An aspartate that follows three valines on a β-strand marks the site examined here on the 4-vinyl reductase 4VR from Methanotorris formicicus. The binder is a nanobody, numbered sequentially along its chain. All structures and binding effects described come from computational prediction, not from experiment.

Target: MSYIAIKKIKEKGSEITLYEIGYEFGKFLKPKNIRELKTFFRKNNLGILEIESRKPFILKVRECAMCGGLEINEPICYFDAGLLAGALECILNKTVVVDEIKCMGQGYDACYFKIGVVNNNPTISEY

Starting nanobody: QVQLQESGGGLVQAGGSLRLSCAASGRTFSKYNVGWFRQAPGKEREFVATVTAFRGIPVYADFVKGRFTLSRDNAKNMVYLQMNSLKPEDTAVYYCGAAPKGSGFTDEDSYKYWGQGTQVTVSS

Initially, the binder's CDR2 meets target helix residues through Phe54 and Arg55, and the target's strand through Ile57 and Val59. In CDR3, Phe105 lies against the strand at target Asp99, and Lys112 pairs with target Glu74. Each variant is compared with the reference, the best design up to that point.

## Variant 1: I57W

With I57W, the binder is predicted to grip the target far worse. The original isoleucine rests on target Thr95 and Val97, whereas the tryptophan variant has no reliable pose. The indole is probably too bulky here.

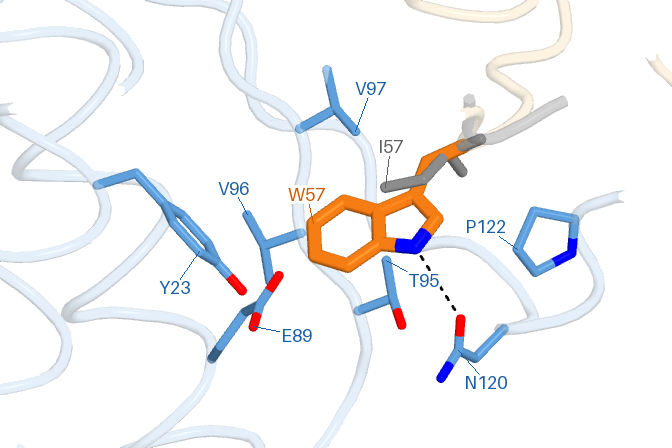
I57W near target Thr95 and Val97, with the old side chain gray, the new one orange and target residues blue. Here and below, any dashes link polar atoms that lie close in one sampled model; the text follows the consensus of the predictions, so the two can differ.

## Variant 2: G104D

The G104D variant is expected to bind much less tightly than the reference. This CDR3 glycine grazes target Asp99, and aspartate leaves the binder without a dependable placement. Repulsion from target Asp99 and nearby Glu100 is a likely cause.

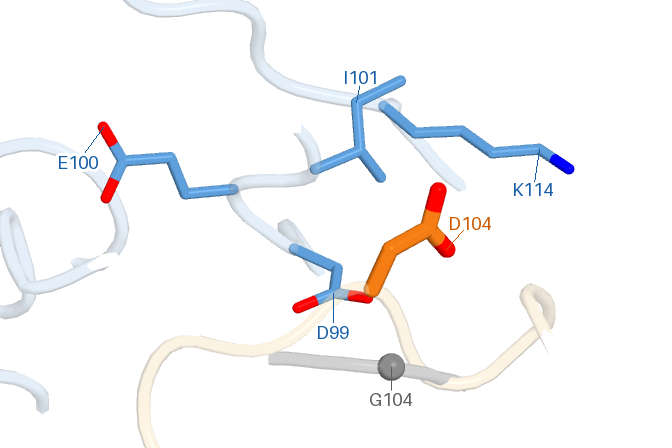
G104D laid onto the earlier pose, near target Asp99 and Glu100.

## Variant 3: K112N

For the binder carrying K112N, predicted association is on par with the reference. The salt bridge to target Glu74 disappears, and asparagine finds no steady partner. The pose shifts, bringing binder Val59 and Thr106 against target Tyr127, which may compensate. The reference keeps lysine.

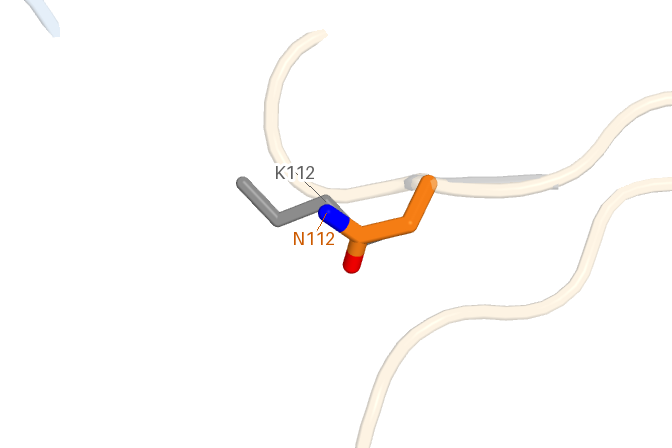
K112N with the old binder laid onto the new pose, and no target residue close enough to draw.

## Variant 4: I57M

With I57M, the modelled grip weakens. Methionine retains target Thr95 and Val97 and reaches Val118, while a shifted pose pairs binder Asp62 with target Lys114. These additions do not explain the loss, though both replacements at this position suggest that compact isoleucine fits better.

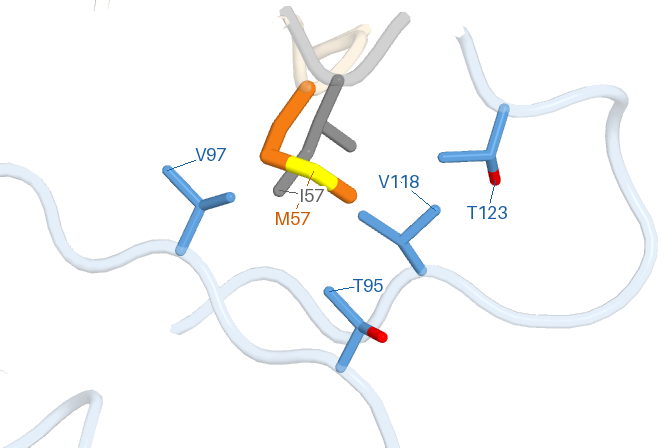
I57M beside target Thr95, Val97 and Val118.

## Variant 5: K101S

The K101S variant is expected to bind as well as the reference. This CDR3 lysine only brushes target Glu15, and serine only brushes Thr17, so little seems to be at stake. Lysine stays.

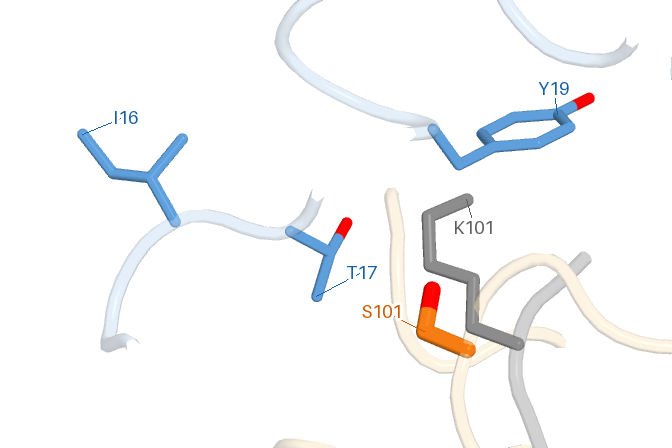
K101S near target Ile16, Thr17 and Tyr19.

## Variant 6: F105Y

For the binder carrying F105Y, computed association matches the reference. Tyrosine preserves the packing on target Val97, Val98 and Asp99, along with the backbone hydrogen bond to Asp99. A shifted pose adds contacts with target Ile124, Glu126 and Tyr127, without net benefit. Either ring appears to serve, and phenylalanine is retained.

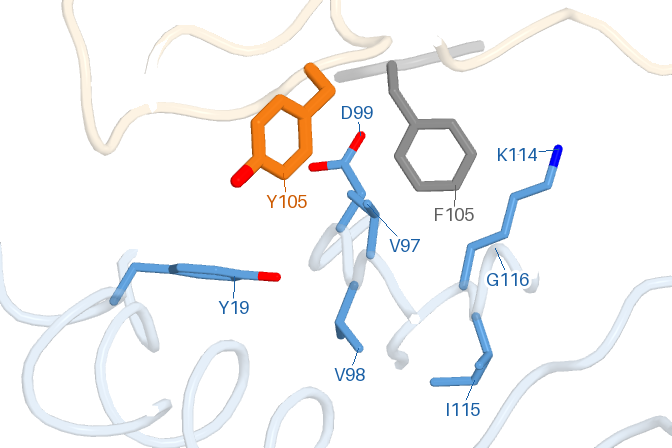
F105Y against target Val97, Val98 and Asp99.

## Variant 7: R55P

With R55P, the predicted grip is far worse. Arginine packs against and hydrogen-bonds to target Tyr23, and forms a salt bridge with Glu89. The proline variant yields no trustworthy pose, plausibly because proline lacks both the reach and the charge.

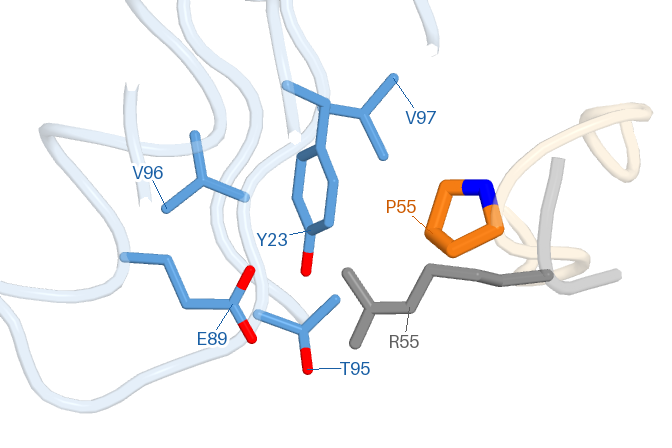
R55P near target Tyr23 and Glu89.

## Variant 8: F54S

The F54S variant is expected to bind far more weakly than the reference. Phenylalanine covers target Tyr19, Glu20 and Tyr23, and with serine the binder cannot be placed reliably. This tyrosine-rich helix face probably needs a broad nonpolar partner.

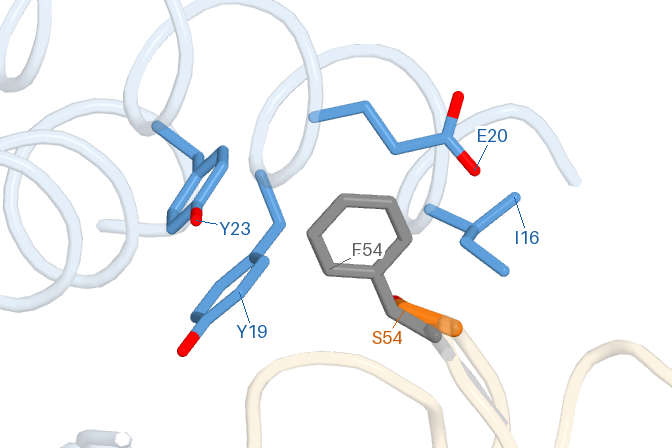
F54S laid onto the earlier pose, near target Tyr19, Glu20 and Tyr23.

## Variant 9: K101Y

For the binder carrying K101Y, predicted association is disfavored relative to the reference. Tyrosine trades a glancing contact with target Glu15 for packing on Tyr19, Tyr78 and Asp99. The added contact does not account for the decline, but since serine is tolerated, the ring may crowd the interface.

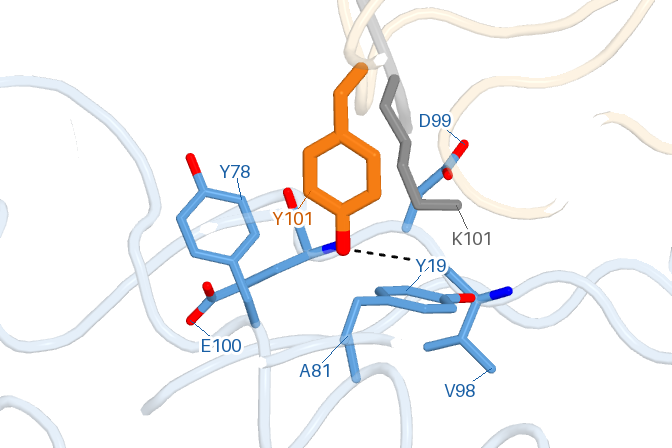
K101Y with the old binder laid onto the new pose, near target Tyr19, Tyr78 and Asp99.

## Variant 10: R55Y

With R55Y, the binder is modelled to hold the target far worse, with no credible pose. Tyrosine could in principle pack on target Tyr23, but it cannot replace arginine's salt bridge to Glu89. Together with proline, this points to a need for a long, positive side chain.

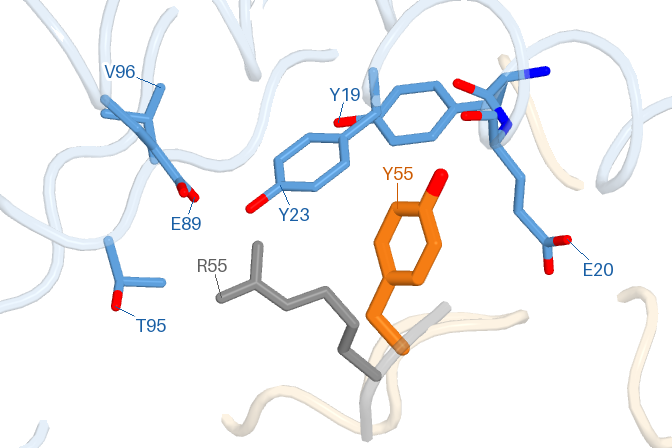
R55Y laid onto the earlier pose, near target Tyr23 and Glu89.

## Variant 11: G104S

The G104S variant is expected to bind more tightly than the reference. Where glycine hardly meets target Asp99, serine hydrogen-bonds to it and to the Glu100 backbone, and packs on Pro75. The pose shifts, so binder Asp107 also reaches target Pro75 and binder Ile57 leaves target Thr95. A small neutral donor apparently suits the acidic patch that disfavors aspartate. This variant becomes the reference.

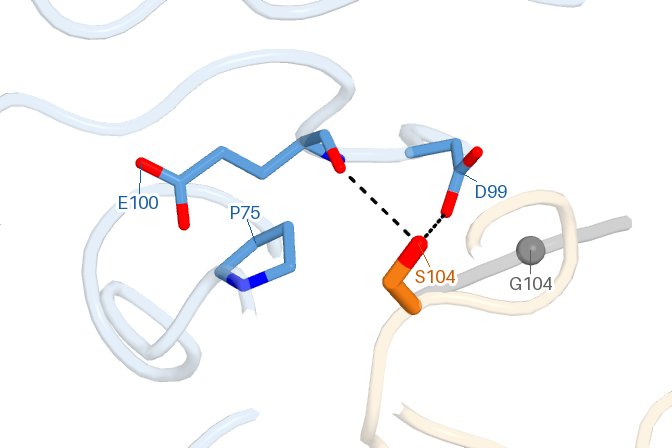
G104S beside target Pro75, Asp99 and Glu100.

## Variant 12: S103A

For the binder carrying S103A, computed association is weaker than for the reference. This CDR3 serine packs on target Tyr78, which alanine scarcely reaches. The lost packing probably outweighs a new hydrogen bond from binder Lys101 to the target's Glu15 backbone.

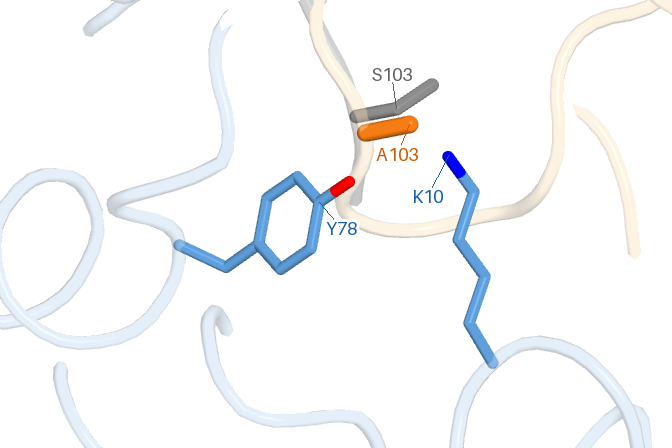
S103A near target Lys10 and Tyr78.

## Variant 13: F105L

With F105L, the predicted grip deteriorates sharply. Leucine keeps the contacts with target Asp99 but loses the ring's packing on Val97, Val98 and Tyr127. Binder Val59 gains target Val97, but binder Ser104 loses target Pro75 and Glu100, and binder Thr106 no longer packs on target Asp99. The ring may therefore position its neighbors as well.

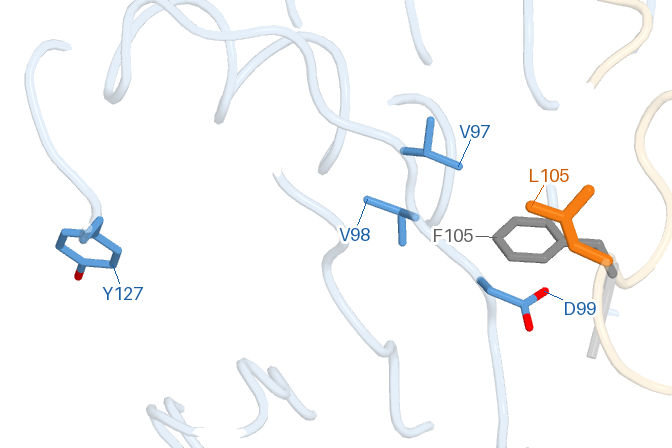
F105L near target Val97, Val98, Asp99 and Tyr127.

## Variant 14: P58L

The P58L variant is expected to bind more tightly than the reference. This CDR2 proline just skims target Pro122, and leucine just skims Ile124, so the contacts leave the gain unexplained. Removing proline may relax the binder's backbone. This variant becomes the reference, retaining G104S.

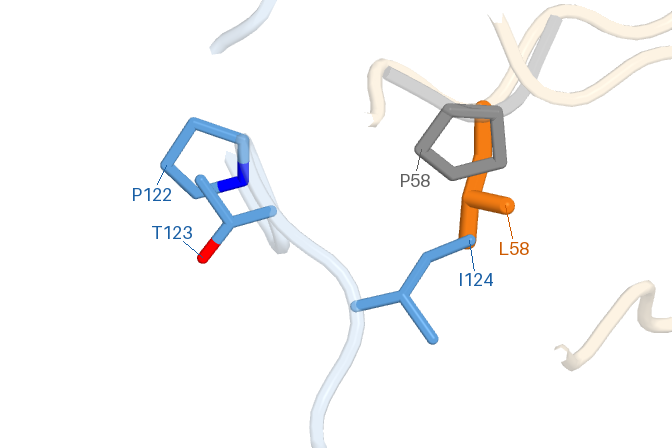
P58L near target Pro122, Thr123 and Ile124.

## Variant 15: F105T

For the binder carrying F105T, predicted association is disfavored. Threonine keeps the backbone hydrogen bond to target Asp99 and adds another, which may soften the loss of packing on Val97 and Val98. In the shifted pose, binder Ile57 and Lys101 gain contacts, but binder Ser103 leaves target Tyr78, and binder Ser104 leaves target Pro75 and Glu100.

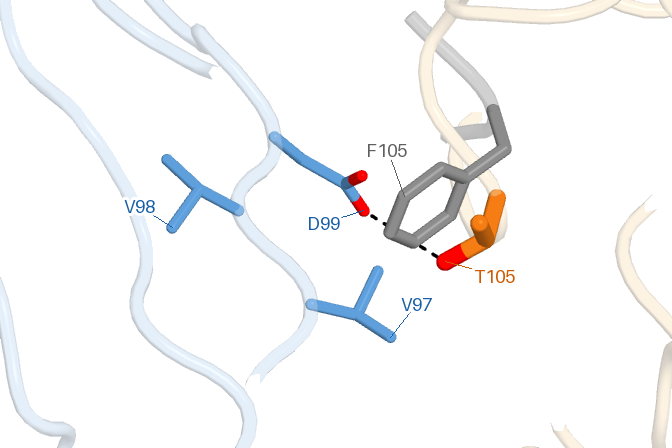
F105T near target Val97, Val98 and Asp99.

## Variant 16: D109N

With D109N, the binder is predicted to grip the target better. This CDR3 aspartate makes only marginal contact with target Asn73 and Glu74, whereas asparagine packs on Asn73 and hydrogen-bonds to its backbone. The amide supplies a donor and probably relieves repulsion from Glu74. This variant becomes the reference.

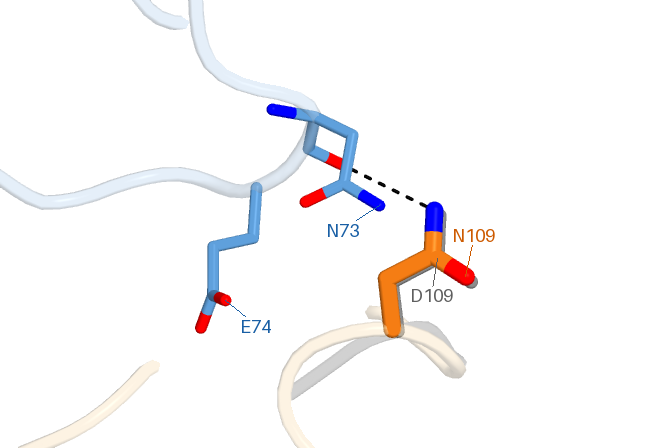
D109N beside target Asn73 and Glu74.

## Variant 17: D107N

The D107N variant is expected to bind as well as the reference. Both CDR3 side chains pack on target Pro75, suggesting that charge matters little here. New hydrogen bonds from binder Arg55, Leu58 and Ser110 to target Thr95, Ser125 and Glu74, respectively, bring no net gain. Aspartate stays.

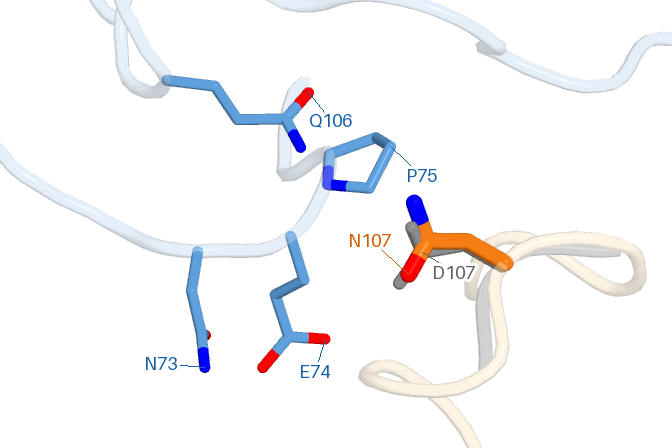
D107N near target Glu74, Pro75 and Gln106.

## Variant 18: F105G

For the binder carrying F105G, modelled association is strongly disfavored. Glycine gives up the packing on target Val97 and Val98 and the backbone hydrogen bond to Asp99, which it now only grazes. The pose shifts, and binder Ser103 and Ser104 lose target Tyr78, Pro75 and Glu100. New packing by binder Ile57, Val59 and Ser104 on target Thr95 or Val97 apparently cannot replace the ring.

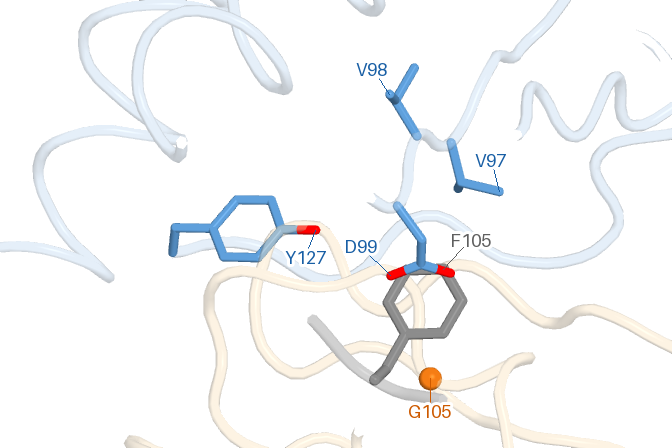
F105G near target Val97, Val98 and Asp99.

## Final design and site preferences

The best design overall carries P58L, G104S and D109N. It is predicted to bind far better than the starting nanobody, with a confidently modelled interface.

Final nanobody: QVQLQESGGGLVQAGGSLRLSCAASGRTFSKYNVGWFRQAPGKEREFVATVTAFRGILVYADFVKGRFTLSRDNAKNMVYLQMNSLKPEDTAVYYCGAAPKGSSFTDENSYKYWGQGTQVTVSS

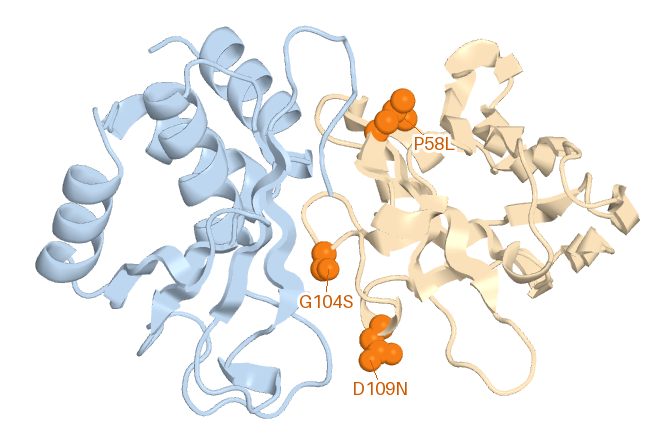
The final complex, with the target pale blue, the binder pale orange and the side chains of P58L, G104S and D109N as orange spheres.

In CDR2, the predictions favor a broad nonpolar ring at position 54 against the target's Tyr19 and Tyr23, and arginine at 55 to span target Tyr23 and Glu89. Compact isoleucine suits position 57, over target Val97. Leucine is preferred to proline at 58, and in the final model it packs on target Thr123.

In CDR3, they favor phenylalanine or tyrosine at 105, covering the target's strand while the binder's backbone hydrogen-bonds to target Asp99. Small neutral polar residues suit the surrounding positions: serine at 103 against target Tyr78, serine at 104 beside target Asp99 and Glu100, and asparagine at 109 against target Asn73. Binder positions 101, 107 and 112 each tolerate a neutral polar replacement in the designs tested, although Lys101 and Lys112 form salt bridges with target Glu20 and Glu74 in the final model.

The predictions argue against negative charge at binder positions 104 and 109, longer or bulkier side chains at 57, tyrosine at 101, and removal of Arg55 or of the rings at 54 and 105.